# A nanobody against a YdhG-like domain-containing protein

The starting design is a nanobody of 119 residues that sits against two helical stretches and a short loop of its target, a YdhG-like domain-containing protein.

Target sequence: MTKAITTVDQYIAAAPAERQATLKKVRQTIKAVLPEAVEKISYQMPTYHQGETIVHFACAKQHLGFYPTPSAITAFQEDLQPYKTSKGAVQFPFAQPIPYELIAVMTAWRLAEVKNKHA

Starting design: QVQLQESGGGLVQAGGSLRLSCAASGYTSGITITAWYRQAPGKEREFVAAISVSGGTNYADSVKGRFTISRDNAKNTVYLQMNSLKPEDTAVYYCAAIVELSSRFKLYWGQGTQVTVSS

Predicted starting complex, target first:
């Protein structure tokens, strides 16, 4: 019954107890930047959609996965130097402070990029 | 540079109202999102409300229906109308803004204003 995660509330509740406060803060950081976005679960991850998918995040065992797309990873590569990155993702270790401000500005950058595509 | 100055905090009895103001100065034309956060002693800073330049708003569940965020663009000021105040609303309230600077986004914080709700 509770094994199907279809909301971000359920996703966070299913995460390890020690991670839930961090996941709530990540969620609120993104929502503050995207007050008009649809919040949903896509690819088994919290997902924020406005025109197109803006960002996802995910709770891995030892890090927060942030998925702002390849263009954002490239655009912020200097700020992301301390972190492990791949083409469309960055890992923020839970053992270190989560960079909520960086998450906020990358999210805002993605929304602006999406708006410019559709202008 | 953007400077944010909060005002309007104070002591109020439960059930009362306060209106907070966040006046922005400096490079205000780049502001894309303005938000209110709050932090009670011993607790983490939490999201309260946000407003975009297009007028989209978002609220934390704990304040929906009681708080209203609004903006006066001519005065570069964002307001938080807080009605039906409860002792759990006691906190330092911070204004935050995300600002687009050429190709970068930066997050700016005000210094905070104390709101104390007595029972």
């Amino acid at each position: 019954m509770t094994k199907a995660i279809t909301t971000v509330d359920q996703y966070i509740a299913a995460a390890p107890a020690e991670r839930q406060a961090t996941l709530k803060k990540v969620r609120q950081t993104i929502k503050a930047v995207l007050p008009e976005a649809v919040e949903k679960i896509s690819y088994q991850m919290p997902t924020y959609h406005q025109g197109e998918t803006i960002v996802h995040f995910a709770c891995a065992k030892q890090h927060l996965g942030f998925y702002p797309t390849p263009s954002a990873i490239t655009a912020f590569q200097e700020d992301l130097q301390p972190y492990k990155t791949s083409k469309g993702a960055v890992q923020f270790p839970f053992a270190q402070p989560i960079p909520y401000e960086l998450i906020a500005v990358m999210t805002a950058w993605r929304l602006a990029e999406v708006k410019n595509k559709h202008a | 540079q953007v400077q944010l100055q909060e005002s309007g905090g104070g002591l109020v009895q439960a059930g009362g109202s306060l209106r907070l103001s966040c006046a922005a100065s400096g490079y205000t034309s780049g502001i894309t999102i303005t938000a209110w956060y709050r932090q009670a002693p011993g607790k983490e800073r939490e999201f309260v409300a946000a407003i975009s330049v297009s007028g989209g708003t978002n609220y934390a569940d704990s304040v929906k229906g009681r708080f209203t965020i609004s903006r006066d663009n001519a005065k570069n000021t964002v307001y938080l109308q807080m009605n039906s105040l409860k002792p759990e609303d006691t906190a330092v309230y911070y204004c935050a803004a995300i600002v687009e600077l050429s190709s970068r986004f930066k997050l700016y914080w005000g210094q905070g204003t104390q709101v104390t709700v007595s029972s």

All structures and binding effects described here are computed predictions, and none has been measured. Residues are numbered sequentially along each chain, not by an antibody scheme.

On one side of the site, binder I33 in CDR1 rests on target V33 and P35, while framework F47 lies against target Q28 and A32. From the binder's CDR2, A50 touches target A32, N58 meets target P35, and both S54 and the backbone of G56 hydrogen-bond to target E36.

On the other side, CDR3 covers a target helix. Binder F105 lies across target V105, A108, W109 and A112, and binder I98 bridges target V33 and A104. Binder L107 leans on target E101, which also hydrogen-bonds to the binder's own framework W109.

Each mutant is made from the best design so far, called the parent, and compared with it. Edits always name binder residues.

## The CDR3 helix contact and the CDR2 face

Q: Is the F105I mutant predicted to bind the target more strongly?

A: No, it appears comparable, and the parent stays. The smaller isoleucine in CDR3 keeps target A108 and W109 but no longer reaches V105 or A112. Elsewhere, binder N58 gains a contact with target K31, which may offset some of the loss.

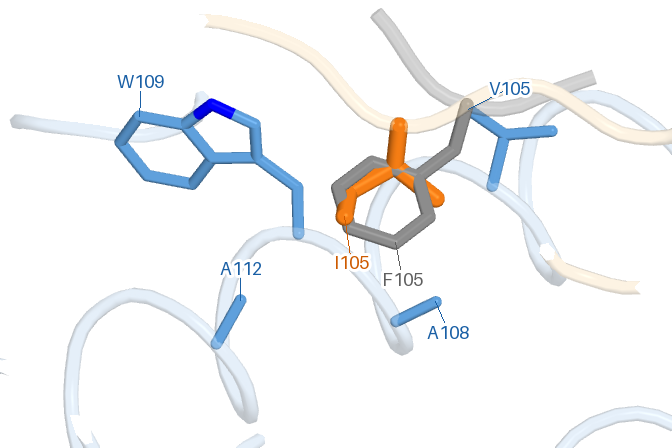
F105I beside target V105, A108, W109 and A112, with the old side chain gray, the new one orange and target residues blue. Here and below, any dashes link polar atoms that lie close in one sampled model; the text goes by what most predictions agree on, which may be fewer bonds.

Q: How do S52D, N58D and L101R together affect the binder compared with the parent?

A: The mutant probably underperforms by a wide margin and is dropped. In the parent's CDR2, S52 grazes target P35 and E36 and N58 rests on P35, while L101 in CDR3 has no lasting contact. The mutant cannot be placed reliably. An aspartate at 52 might repel target E36, but the three effects are not separated here.

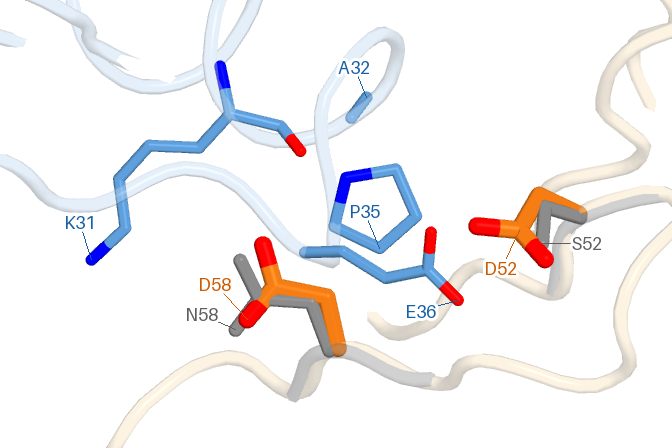
N58D and S52D, laid onto the parent's pose, near target K31, A32, P35 and E36.

Q: How does A50G rate as a change to binding?

A: Neutral, most likely, so the parent keeps its alanine. Removing this CDR2 methyl group ends the contact with target A32. Meanwhile, binder R45 gains a backbone hydrogen bond to target K25, and binder N58 meets target K31. Either the methyl adds little or the new contacts make up for it.

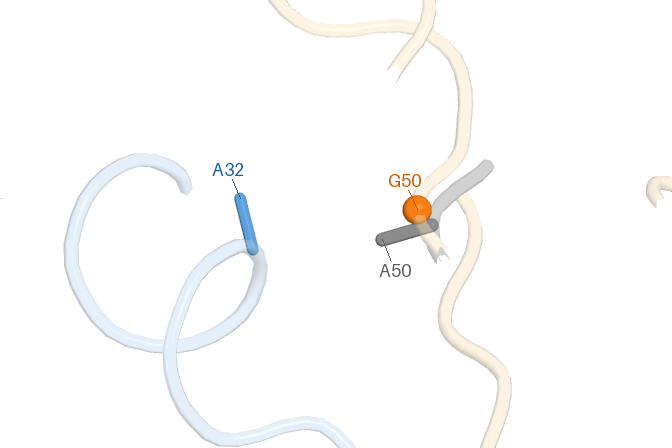
A50G next to target A32.

Q: Does S52Y disrupt the binder's association with the target?

A: Yes, association is predicted to weaken, and the edit is not kept. The small CDR2 serine only skims target P35 and E36. No dependable pose emerges with tyrosine, so its contacts are unknown, though a large ring may be hard to fit so near the target loop.

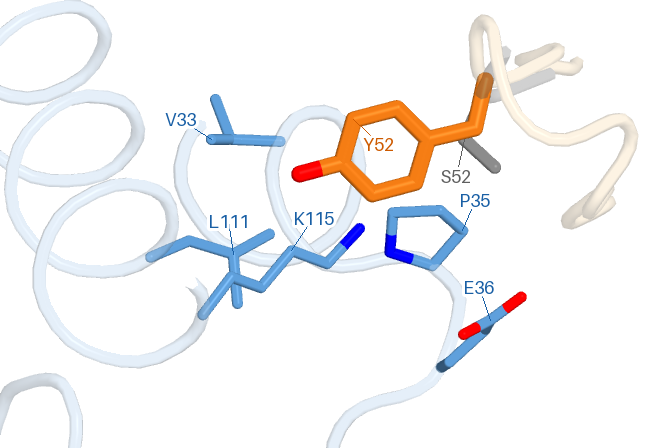
S52Y with target V33, P35, E36, L111 and K115.

Q: Is the N58D mutant predicted to bind the target more strongly?

A: Yes, it appears to bind more strongly, and it becomes the parent. Aspartate keeps the contact that this CDR2 asparagine makes with target P35 and adds a salt bridge to target K31. The two side chains are nearly the same shape, so the new charge pair is the likely source of the gain. The earlier triple mutant containing N58D therefore probably suffers from one or both of its other edits.

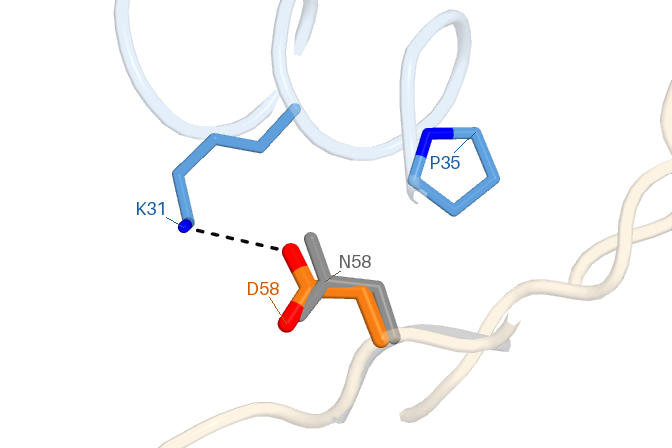
N58D with target K31 and P35.

## CDR3 along the target helix

Q: How does F105I affect the binder compared with the parent that now carries D58?

A: It probably underperforms badly, and phenylalanine stays. The parent's ring spans target V105, A108, W109 and A112, whereas this mutant has no reliable placement. The same edit appears neutral in the starting design, so its effect depends on the background. The contacts do not explain why.

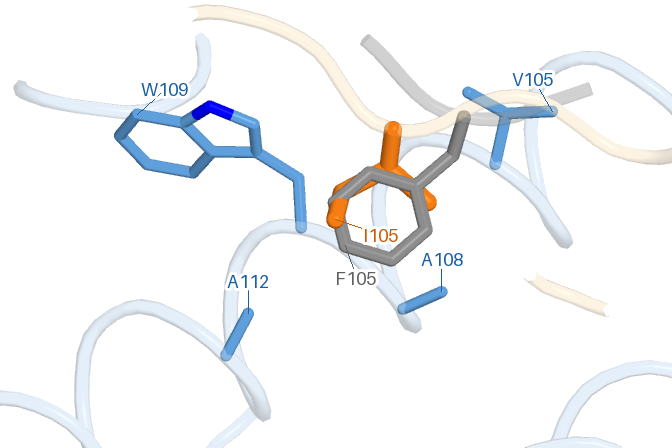
F105I in the D58 background, with target V105, A108, W109 and A112.

Q: How does the combination of T57V, F105Y and K106N rate as a change to binding?

A: Very harmful, most likely, and it is set aside. In the parent, T57 in CDR2 brushes target P35 and K106 in CDR3 brushes target V105, while F105 covers the helix. The mutant's contacts are unresolved. Tyrosine may push a hydroxyl into a largely nonpolar patch, although either companion edit could also matter.

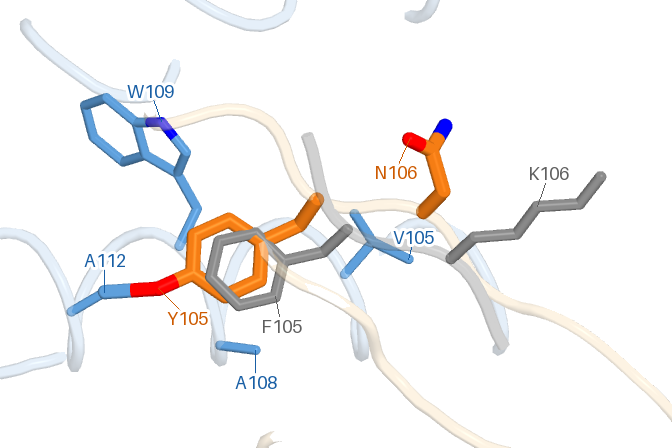
F105Y and K106N near target V105, A108, W109 and A112.

## Around the target loop

Q: Does S54R disrupt the binder's association with the target?

A: Yes, association is predicted to be severely disrupted, so serine stays. In the parent, this CDR2 residue hydrogen-bonds to target E36. Arginine could in principle pair with a glutamate, yet no convincing complex is found. Its long side chain may not fit a spacing suited to serine.

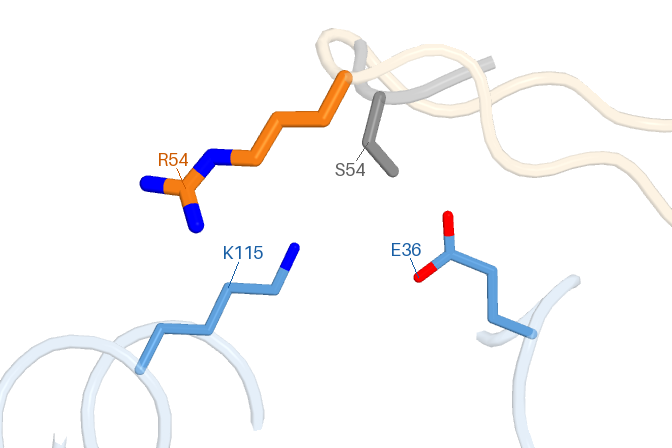
S54R with target E36 and K115.

Q: Is the mutant with I33F, A50Y and F105L predicted to bind the target more strongly?

A: No, it appears to bind far more weakly and is discarded. Rings replace the side chains that meet target V33, P35 and A32, while the ring on the target helix gives way to leucine. Crowding on one side and lost coverage on the other are both plausible, but there is no trustworthy pose to tell them apart.

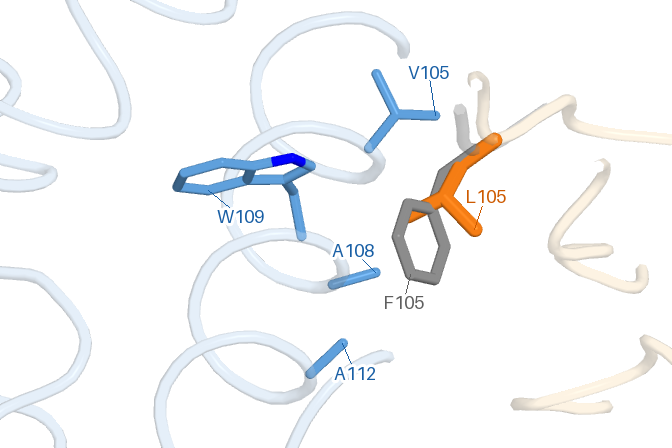
F105L, laid onto the parent's pose, against target V105, A108, W109 and A112.

Q: How do G55F, G56I and K106L affect the binder compared with the parent?

A: The mutant probably falls far short, and the parent stands. Binder G55 lightly touches target E36, G56 bonds to it through the backbone, and K106 skims target V105. Where their replacements sit is uncertain. Glycine allows backbone shapes that other residues resist, so losing both may distort this part of CDR2, though no edit is isolated.

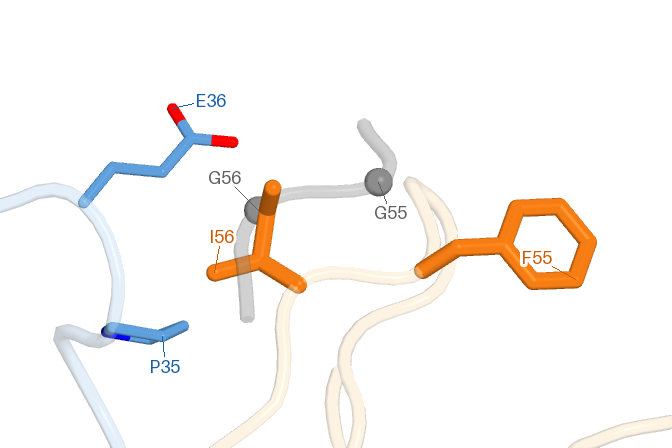
G56I and G55F beside target P35 and E36.

Q: How does the combination of I33F, A50L and S103Q rate as a change to binding?

A: Strongly harmful, most likely, and none of it is kept. The parent's I33 and A50 lie against target V33, P35 and A32, while S103 in CDR3 hardly reaches target W109. The mutant has no clear binding mode. Enlarging 33 and 50 together again accompanies a large predicted loss, which suggests limited room without proving it.

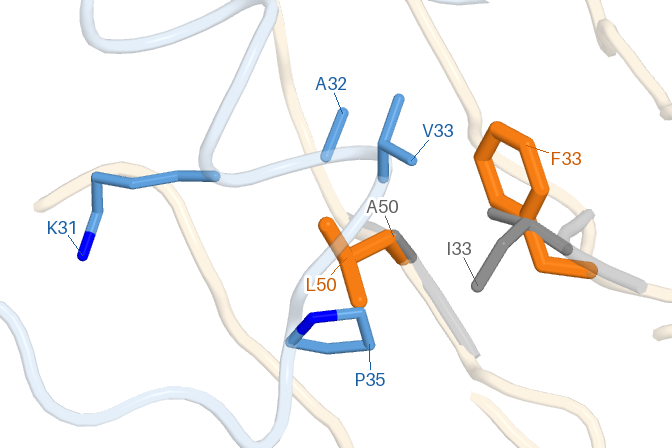
I33F and A50L, laid onto the parent's pose, with target K31, A32, V33 and P35.

Q: Does I33E disrupt the binder's association with the target?

A: Yes, a severe disruption is predicted, and the parent is unchanged. The CDR1 isoleucine rests on target V33 and P35, but the glutamate mutant cannot be positioned with confidence. A likely reason is the cost of burying a negative charge among nonpolar side chains and backbone carbonyls.

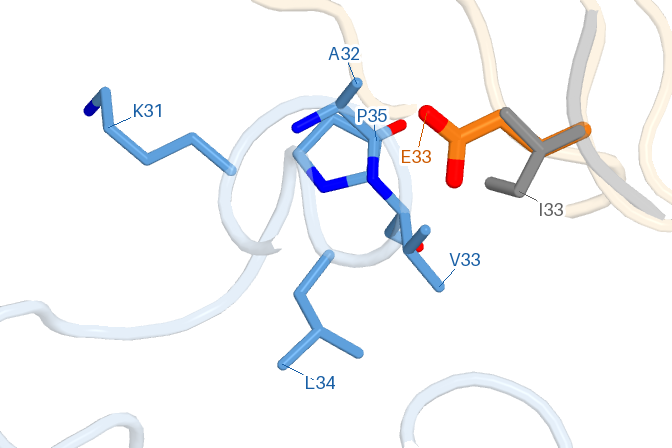
I33E, laid onto the parent's pose, with target K31, A32, V33, L34 and P35.

Q: Is the mutant with I33N, T57Y and L107I predicted to bind the target more strongly?

A: Yes, it appears to bind much more strongly, and all three edits pass into the new parent. Binder N33 gives up target P35 but still touches V33, and it hydrogen-bonds to the backbone of target A32 and V33. Binder I107 in CDR3 keeps target E101 and adds V105. Binder Y57, like the threonine, only grazes target P35, and binder I98 loses a contact that the parent makes with target A108.

Unlike glutamate, a neutral amide can donate hydrogen bonds to backbone carbonyls. That makes N33 an appealing explanation, but the credit belongs to the three edits jointly.

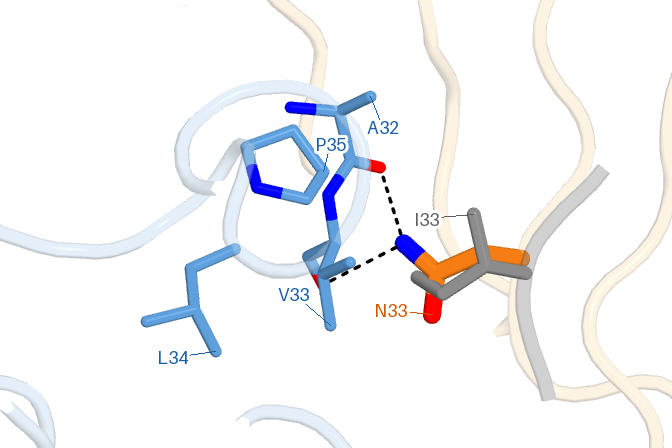
I33N with target A32, V33, L34 and P35.

## The CDR2 and CDR3 flanks

Q: How do D58Q, S103K and F105L affect the binder compared with this parent?

A: The mutant probably underperforms greatly and is dropped. Glutamine lacks the charge that pairs with target K31, leucine offers the target helix less surface than phenylalanine, and lysine replaces a serine at the fringe of target W109. The first two are reasonable suspects, but no reliable pose is available to check them.

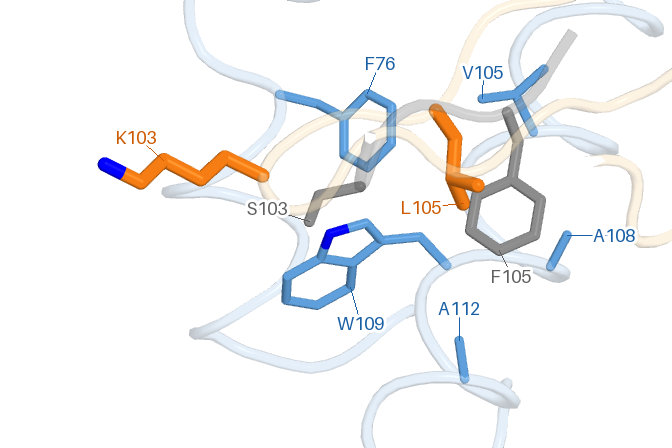
F105L and S103K with target F76, V105, A108, W109 and A112.

Q: How does the combination of G56Q, Y57A and D58G rate as a change to binding?

A: Very harmful, most likely, so the parent remains. Binder Q56 touches target E36 without the glycine's backbone hydrogen bond. Binder G58 loses the salt bridge to target K31 and scarcely reaches P35, while position 57 stays marginal. Losing two polar links from CDR2 plausibly accounts for the decline.

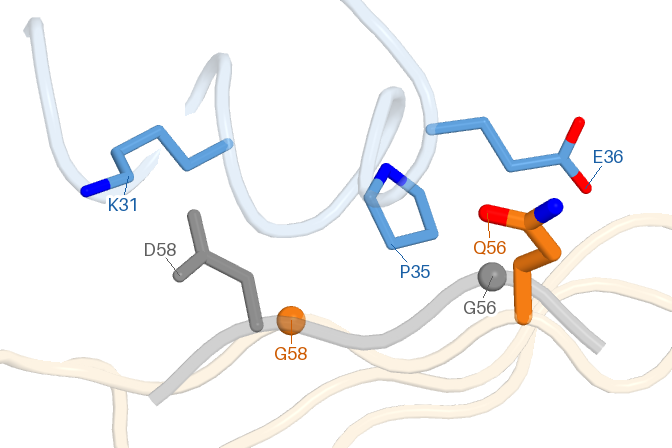
G56Q and D58G with target K31, P35 and E36.

Q: Does S103F disrupt the binder's association with the target?

A: No, association is predicted to be about the same, and the edit is not carried forward. The CDR3 serine just brushes target W109, whereas phenylalanine lies against target W109, A112 and E113. The extra contact brings no evident benefit, perhaps because a ring at the rim of the site stays partly exposed to water.

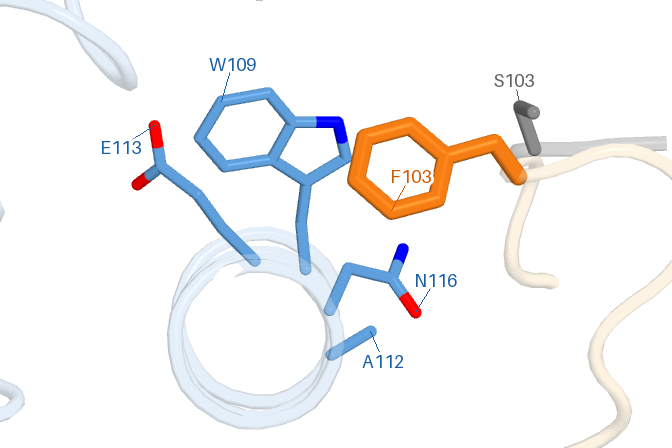
S103F beside target W109, A112, E113 and N116.

Q: Is the mutant with G56L, S103N and I107Y predicted to bind the target more strongly?

A: No, it appears to bind much more weakly and is not kept. Binder L56 trades the backbone hydrogen bond to target E36 for simple contact, and N103 remains at the edge of target W109. Binder Y107 keeps target E101 and V105 and adds A104, while binder I98 and W109 gain contact with target A104 and E101, respectively.

Across the site, binder N33 loses its hydrogen bond and packing with target V33, and binder D58 leaves target P35. The gains on the helix seem to come at the expense of the loop side.

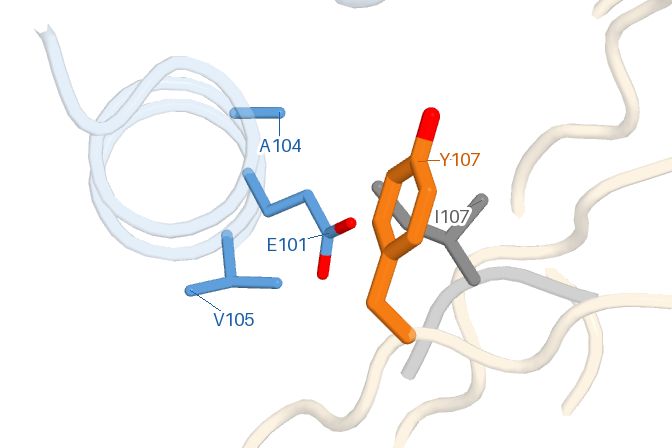
I107Y with target E101, A104 and V105.

## The whole interface

The best design overall carries I33N, T57Y, N58D and L107I. It is predicted to bind far better than the start, and its modelled interface is moderately confident.

Final design: QVQLQESGGGLVQAGGSLRLSCAASGYTSGITNTAWYRQAPGKEREFVAAISVSGGYDYADSVKGRFTISRDNAKNTVYLQMNSLKPEDTAVYYCAAIVELSSRFKIYWGQGTQVTVSS

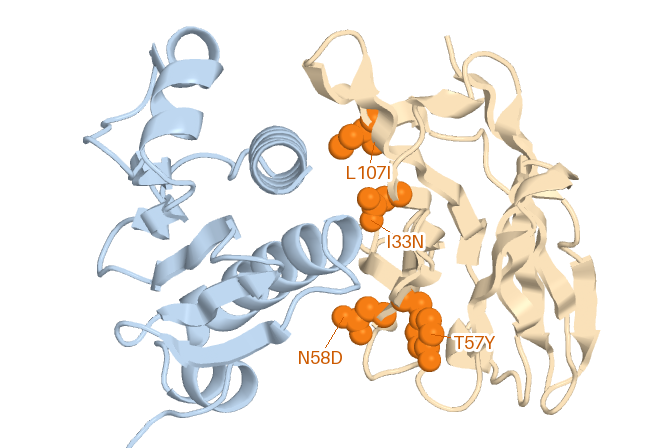
The final complex, with the target pale blue, the binder pale orange and the side chains that differ from the start as orange spheres.

Around the target loop, the predictions favor compact polar partners: an aspartate at binder 58 for target K31, and a serine at 54 and glycine at 56 for target E36. At binder 33 they favor a neutral amide facing the backbone of target A32 and V33, with the caveat that it is only seen alongside Y57 and I107. Binder F47, A50, S52 and I98 supply the surrounding packing, and framework E44 forms a salt bridge with target K25.

Along the helix, the predictions favor nonpolar cover, with phenylalanine at binder 105 and isoleucine at 107. No replacement of that phenylalanine improves a design, and an extra ring at 103 adds nothing evident.

The edits to avoid, by these predictions, are a negative charge at binder 33, a bulky ring at 52 and arginine at 54. Evidence from combined edits also argues against enlarging 33 and 50 together, replacing G56 or removing the charge at 58.